The site on KhpA, an RNA-binding protein from Lactobacillaceae, posed a problem of mixed chemistry. Its largely helical surface set aliphatic side chains, which favor burial, beside threonine, serine, glutamine and histidine, whose polar groups need water or a hydrogen-bond partner.

Target sequence: MTSIDGLINKIISPLVDYPKDIEISHNESDRFMEYHLKLNEEDIGRIIGKHGHVIQTIRTIVYSVPVEGQKKARLIVDDGKQ

Starting antibody Fv: VH: QVQLQESGPGLVKPSETLSLTCTVSGFSTSIAMEHWVRQAPGKGLEWLGVILSEEFKFYNTPFTSRLTISVDTSKNQFSLKLSSVTAADTAVYYCARDDVEGITHWGQGTLVTVSS VL: EIVLTQSPDFQSVTPKEKVTITCRASQSVGNLLHWYQQKPDQSPKLLIKHASTLASGIPSRFSGSGSGTDFTLTINSLEAEDAATYYCQQFLQLPTTFGQGTKLEIK

The predicted pose of the binder on its target:
Amino acid sequence: MTSIDGLINKIISPLVDYPKDIEISHNESDRFMEYHLKLNEEDIGRIIGKHGHVIQTIRTIVYSVPVEGQKKARLIVDDGKQ
Amino acid sequence: QVQLQESGPGLVKPSETLSLTCTVSGFSTSIAMEHWVRQAPGKGLEWLGVILSEEFKFYNTPFTSRLTISVDTSKNQFSLKLSSVTAADTAVYYCARDDVEGITHWGQGTLVTVSS
Amino acid sequence: EIVLTQSPDFQSVTPKEKVTITCRASQSVGNLLHWYQQKPDQSPKLLIKHASTLASGIPSRFSGSGSGTDFTLTINSLEAEDAATYYCQQFLQLPTTFGQGTKLEIK
Repeated sequence: MTSIDGLINKIISPLVDYPKDIEISHNESDRFMEYHLKLNEEDIGRIIGKHGHVIQTIRTIVYSVPVEGQKKARLIVDDGKQ
Repeated sequence: QVQLQESGPGLVKPSETLSLTCTVSGFSTSIAMEHWVRQAPGKGLEWLGVILSEEFKFYNTPFTSRLTISVDTSKNQFSLKLSSVTAADTAVYYCARDDVEGITHWGQGTLVTVSS
Repeated sequence: EIVLTQSPDFQSVTPKEKVTITCRASQSVGNLLHWYQQKPDQSPKLLIKHASTLASGIPSRFSGSGSGTDFTLTINSLEAEDAATYYCQQFLQLPTTFGQGTKLEIK
């Protein structure tokens, strides 16, 4: 588990009803290290709405973490629709 | 009730290192964003940096070469060291706690004067 | 870096008047803008978070509005204790930045 994954989980866990359903993964693209946050469907609406400010603060922090090469980190919140 | 208190020398000589400690009491969490902000006499607020943990620290661009922020979680203490100070570093220094929805608690501030 | 420009720098105001202070960001910050009040010889105090939400314990005569680049802090029916300097802050990007401040004095 990367330290960024741990940071995201630490901030989000108290805000959700289903913390065991939190999934954080990352993949690398040309310009980004992308951190994907997946939540239980019942938590998605609350996080985007009521706690959307917390998500934006996490985005601010993630974007500022140095990444190897010339890439930027970014947070992507998966909306659970597949 | 969260309380923050800055401490350290009020007078520092030019070219030396300014060193301050912030003690957090009352409520404590393992994930807190602690800011350092300063204010020169009669001037506005200037953000210096924020620490979430020893692994996650972020400094304002002009200070990246001179500023170190640290945390001792066992003591709920945050520290600031600013090297190579000049008269331009004379200011009131605040530590401040951010609950990820804004800076909700500020210390009293401590005046540090840089003078020969 | 995102620059925040407040207007006016200084305003002399009469009690019971409505006061409006603006903050303009050099690029969009969405609603990630906070307002702080700093009374003479005191530490700053959070007033408004996320552009429009009152912080805990703040009187309802304070309100905030705006999104993107243009934000307003409003004091409806000014009280004498509202004489202070007011700062906006963006937290969309690090470094987080403050506006230069708006000082209100009572006539």

All structures and outcomes described here came from model predictions rather than experiments. Residues are numbered sequentially along each chain, with antibody residues marked heavy-chain or light-chain. Each round tested a substitution against the template, the best design up to that point.

## Round 1: Heavy-chain Phe58 to Val

Heavy-chain Phe58, in CDR-H2, lay against target Ile61, Ser64 and Val65. Changing it to Val was expected to reduce affinity. Valine only grazed target Ser64, so it was probably too short to cover this mostly nonpolar patch.

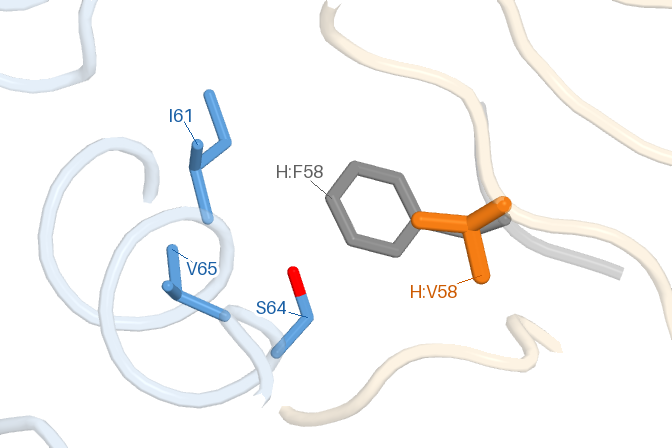
Heavy-chain Phe58 to Val, with the old side chain in gray, the new one in orange, and target Ile61, Ser64 and Val65 in blue. Here and below, any dashes link polar atoms that lie close in one sampled model; only those that persist from model to model count as bonds in the text.

## Round 2: Heavy-chain Phe58 to Asn

Asparagine put a polar amide in place of the same ring over target Ile61, Ser64 and Val65. The result was a far poorer predicted binder. Only a faint touch on target Ser64 remained here, and gains elsewhere, including a backbone hydrogen bond from heavy-chain Glu55 to target Thr2, did not compensate. Polarity may have added to the cost of lost bulk.

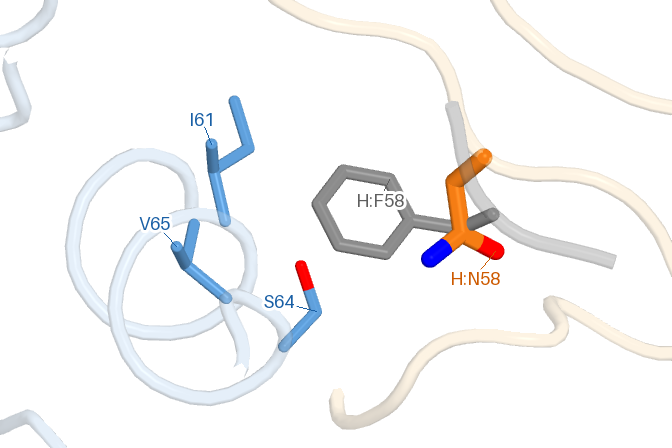
Heavy-chain Phe58 to Asn, beside target Ile61, Ser64 and Val65.

## Round 3: Light-chain Phe91 to Gly

In CDR-L3, light-chain Phe91 rested on target Thr57 and made a backbone hydrogen bond to target Thr60. Glycine was computed to be strongly unfavorable. The complex could not be modelled reliably, but removing the side chain plausibly left a gap and loosened the loop.

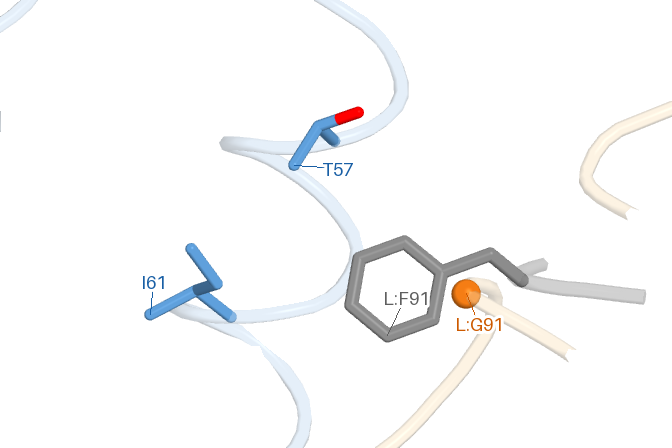
Light-chain Phe91 to Gly, with target Thr57 and Ile61.

## Round 4: Light-chain Leu94 to Ser

Light-chain Leu94, also in CDR-L3, touched target Ser64. With serine there, the antibody was much less likely to bind, by the model. No dependable arrangement of the partners emerged, leaving the loss of nonpolar bulk as only a tentative explanation.

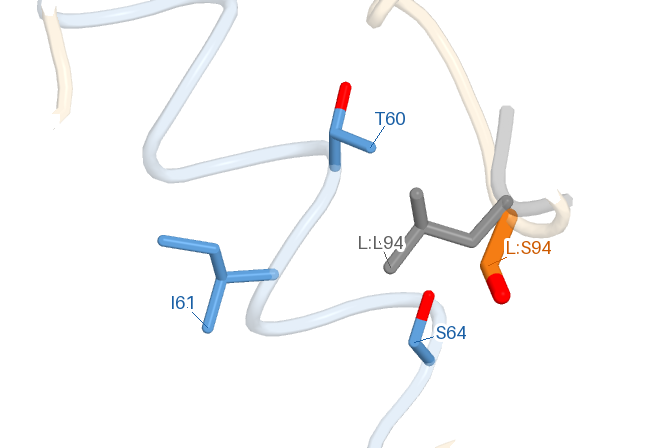
Light-chain Leu94 to Ser, near target Thr60, Ile61 and Ser64.

## Round 5: Light-chain Phe91 to Leu

Leucine, a branched aliphatic residue, replaced the light-chain ring that met target Thr57. This was predicted to be very harmful. The binding geometry was too uncertain to read, but the outcome suggested that hydrophobicity alone was insufficient and that shape or reach mattered.

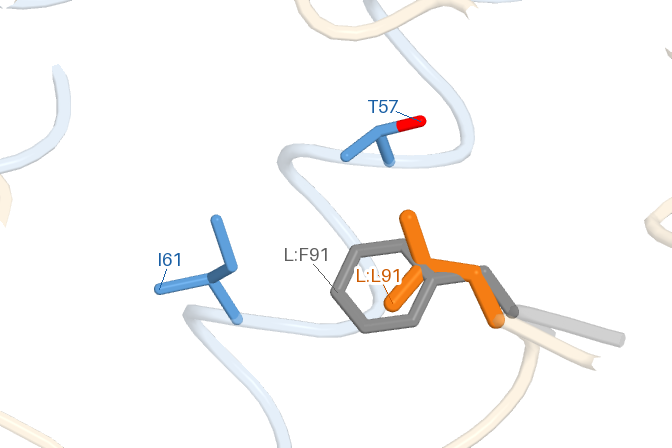
Light-chain Phe91 to Leu, with target Thr57 and Ile61.

## Round 6: Heavy-chain Phe58 to Ser

The heavy-chain ring covering target Ile61, Ser64 and Val65 gave way to serine. Expected affinity fell sharply, and the model could not place the antibody with confidence. As with asparagine, a small polar group seemed a poor match for the target's aliphatic side chains.

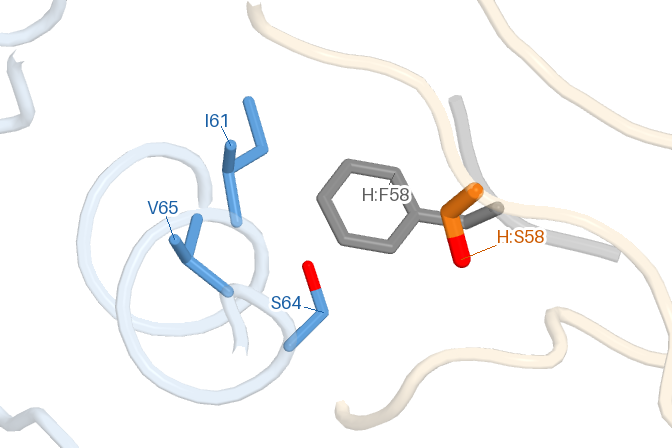
Heavy-chain Phe58 to Ser, beside target Ile61, Ser64 and Val65.

## Round 7: Heavy-chain Val100 to Phe

Heavy-chain Val100, in CDR-H3, contacted target Val54 and Thr57, with a backbone hydrogen bond to the latter. Substituting Phe was expected to enhance affinity, and this design became the template. The ring kept those interactions and also reached target Ile11, although heavy-chain Met33 lost contact with target Thr57. Burial of more nonpolar surface was the likely benefit.

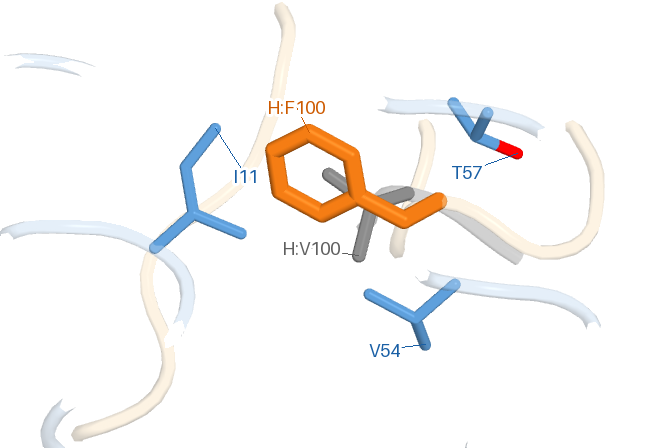
Heavy-chain Val100 to Phe, with target Ile11, Val54 and Thr57.

## Round 8: Heavy-chain Phe100 to Gln

The new heavy-chain Phe100, spanning target Ile11, Val54 and Thr57, was changed to glutamine. The substitution was computed to be highly unfavorable. Glutamine still lay against target Thr57 but lost the backbone hydrogen bond and the aliphatic partners, presumably because an amide suited them poorly.

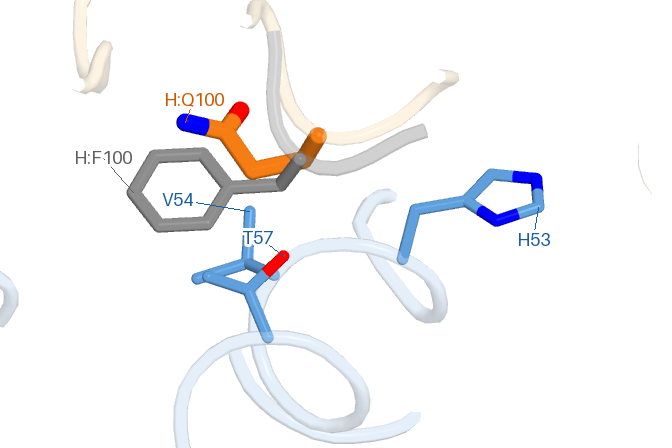
Heavy-chain Phe100 to Gln near target His53, Val54 and Thr57, with the old binder laid onto the new pose.

## Round 9: Heavy-chain Phe100 to Gly

Glycine removed the heavy-chain side chain that reached target Ile11, Val54 and Thr57. By the model, binding became far less likely. Glycine merely brushed target His53, Gln56 and Thr57, the antibody shifted, and heavy-chain Leu52 left target Leu7 and Ile61. The ring had apparently helped position the wider interface.

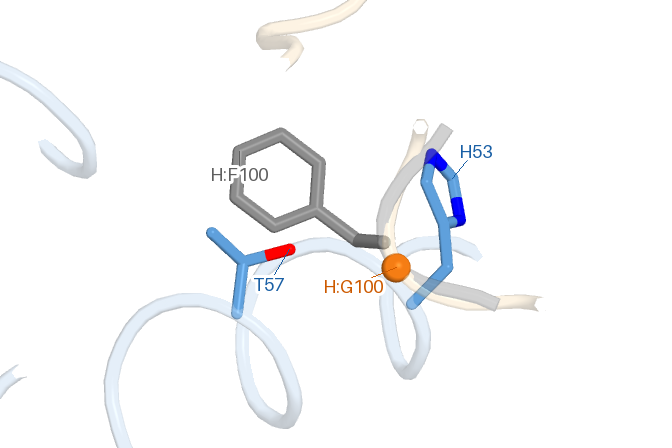
Heavy-chain Phe100 to Gly near target His53 and Thr57, with the old binder superimposed on the new pose.

## Round 10: Light-chain Phe91 to Met

Methionine replaced light-chain Phe91, which touched target Thr57 and bonded through its backbone to target Thr60. The change was predicted to be harmless but offered no clear gain, so the template kept Phe. The hydrogen bond survived, and heavy-chain Met33 picked up contact with target Thr57 as this position lost it. A long, flexible side chain may have fitted where leucine could not, though leucine was tested on the earlier template.

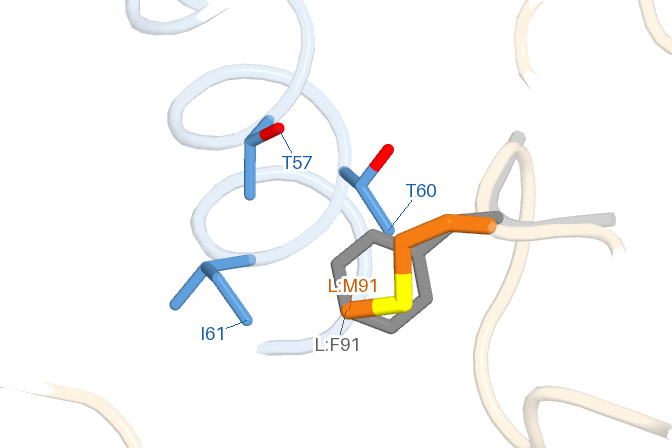
Light-chain Phe91 to Met, with target Thr57, Thr60 and Ile61.

## Round 11: Light-chain Phe91 to Gly

Light-chain Phe91, still engaging target Thr57 and Thr60, was changed to glycine again, now alongside heavy-chain Phe100. This too was a much poorer predicted binder, with no trustworthy model of the complex. The larger CDR-H3 residue evidently did not remove the need for bulk here.

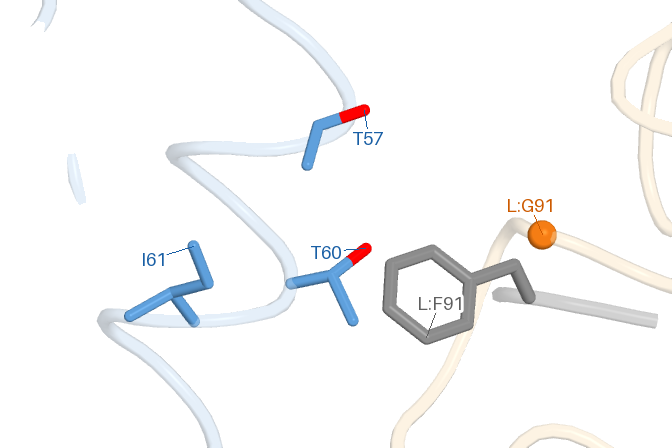
Light-chain Phe91 to Gly, with target Thr57, Thr60 and Ile61.

## Round 12: Heavy-chain Phe56 to Trp

Heavy-chain Phe56, in CDR-H2, covered target Ser3, Ile4, Leu7 and Val65. Tryptophan left expected affinity about the same and was not retained. It added target Thr2 to those partners, while heavy-chain Leu52 lost target Leu7 and heavy-chain Glu101 lost target Val54. Gains and losses may have cancelled.

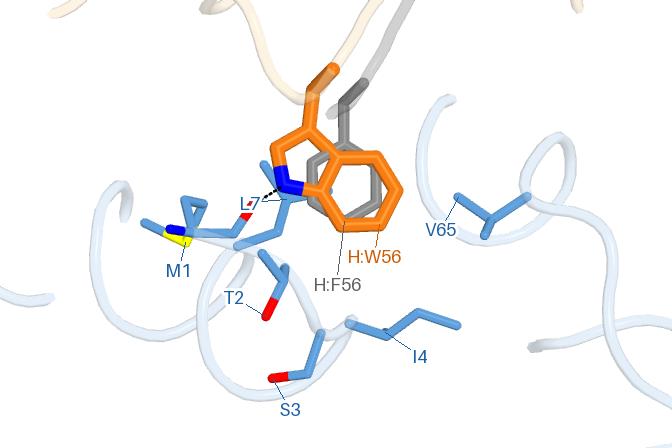
Heavy-chain Phe56 to Trp, among target Thr2, Ser3, Ile4, Leu7 and Val65.

## Round 13: Heavy-chain Ile31 to Val

In the template, heavy-chain Ile31 of CDR-H1 met target Lys10 and Ile11. Shortening it to valine was computed to be roughly neutral, and Ile stayed. Valine held on to target Ile11 alone, suggesting that the lysine contact contributed little.

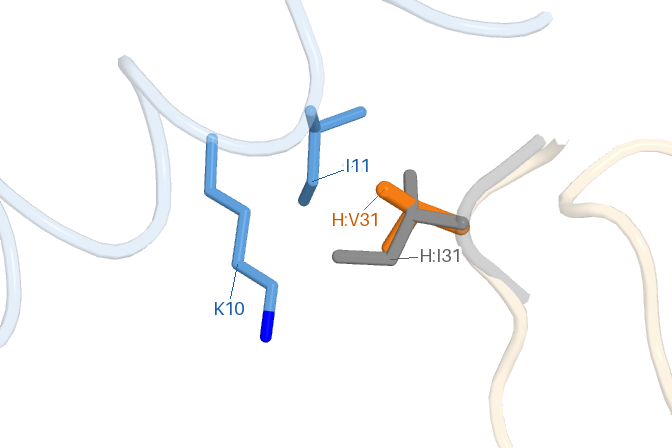
Heavy-chain Ile31 to Val, beside target Lys10 and Ile11.

## Round 14: Light-chain Leu94 to Ser

Serine again replaced light-chain Leu94 against target Ser64, this time with heavy-chain Phe100 present. It was predicted to be harmful, though less severely than before. Serine only skimmed target Thr60 and Ser64, and contacts around target Ile61 rearranged. Leucine's bulk probably helped support this part of the interface.

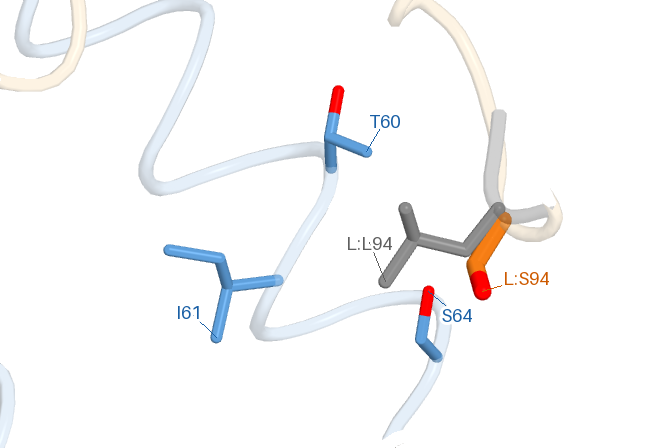
Light-chain Leu94 to Ser, near target Thr60, Ile61 and Ser64.

## Round 15: Heavy-chain Phe58 to Ala

Alanine left just a methyl group where heavy-chain Phe58 had met target Ile61, Ser64 and Val65. The variant was a poorer predicted binder. Alanine made no lasting target contact, and heavy-chain Leu52 and Phe100 also lost some packing. Like valine, it cost less than the polar replacements, hinting that both size and polarity mattered, although the template had since changed.

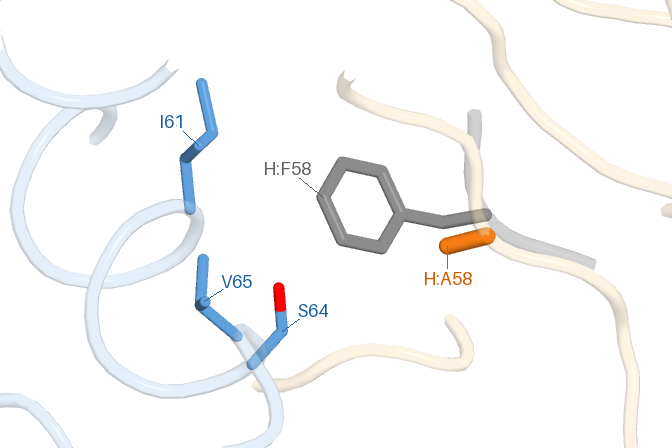
Heavy-chain Phe58 to Ala, beside target Ile61, Ser64 and Val65.

## Round 16: Light-chain Leu32 to Arg

Light-chain Leu32, in CDR-L1, leaned on target Gln56. Arginine was predicted to be helpful and joined the template. It kept that contact, reached target Thr57, and hydrogen-bonded to both Thr57 and the backbone of target His53. Heavy-chain Met33 regained target Thr57, and heavy-chain Phe100 replaced heavy-chain Leu52 against target Ile61. Arginine's length and donor groups likely suited this polar stretch, where leucine's side chain could offer no hydrogen bond.

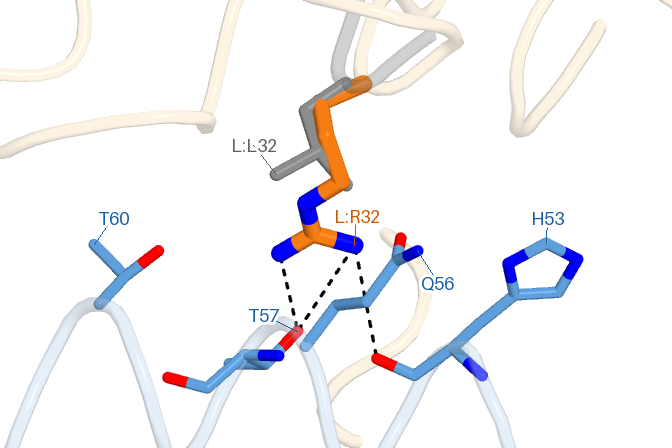
Light-chain Leu32 to Arg, with target His53, Gln56, Thr57 and Thr60.

## Round 17: Light-chain Leu92 to Gln

Light-chain Leu92, in CDR-L3, made a backbone hydrogen bond to target Thr60. With glutamine, the antibody was about as likely to bind, by the model, and the template was unchanged. The bond persisted and heavy-chain Leu52 returned to target Ile61. An interaction made through the main chain presumably depended little on the side chain.

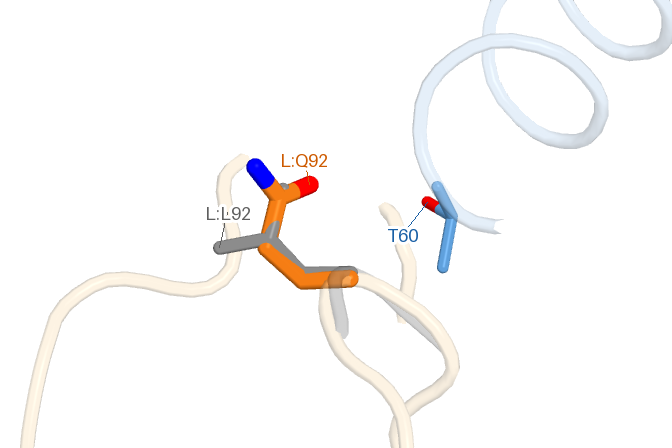
Light-chain Leu92 to Gln, beside target Thr60.

## The resulting design and the target's preferences

The best design combined heavy-chain Val100 to Phe with light-chain Leu32 to Arg. It was a far better predicted binder than the starting antibody, and its interface was modelled with confidence.

Final sequence: VH: QVQLQESGPGLVKPSETLSLTCTVSGFSTSIAMEHWVRQAPGKGLEWLGVILSEEFKFYNTPFTSRLTISVDTSKNQFSLKLSSVTAADTAVYYCARDDFEGITHWGQGTLVTVSS VL: EIVLTQSPDFQSVTPKEKVTITCRASQSVGNRLHWYQQKPDQSPKLLIKHASTLASGIPSRFSGSGSGTDFTLTINSLEAEDAATYYCQQFLQLPTTFGQGTKLEIK

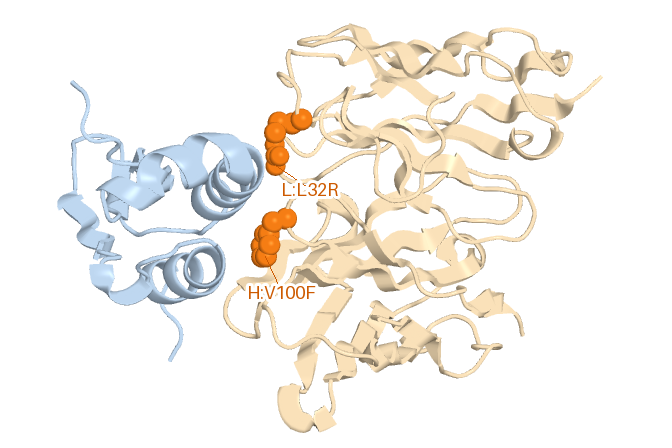
The whole final complex, with the target in pale blue, the binder in pale orange and the side chains that differ from the start as orange spheres.

The predictions favored large aromatic side chains over the target's aliphatic patches: heavy-chain Phe100 against target Ile11, Val54 and Ile61, and heavy-chain Phe58 against target Ile61 and Val65. Heavy-chain position 56 covered the target's N-terminal region about equally well as Phe or Trp. Along the polar stretch from target His53 to Thr57, the model preferred a long hydrogen-bond donor, light-chain Arg32, to leucine.

Light-chain position 91 accepted Phe or Met, and light-chain position 94 did better as Leu than Ser, although the final model showed no direct contact to explain that preference. Heavy-chain Ile31 to Val and light-chain Leu92 to Gln were tolerated. The predictions argued against small or polar residues at heavy-chain positions 58 and 100, Gly or Leu at light-chain position 91, and Ser at light-chain position 94.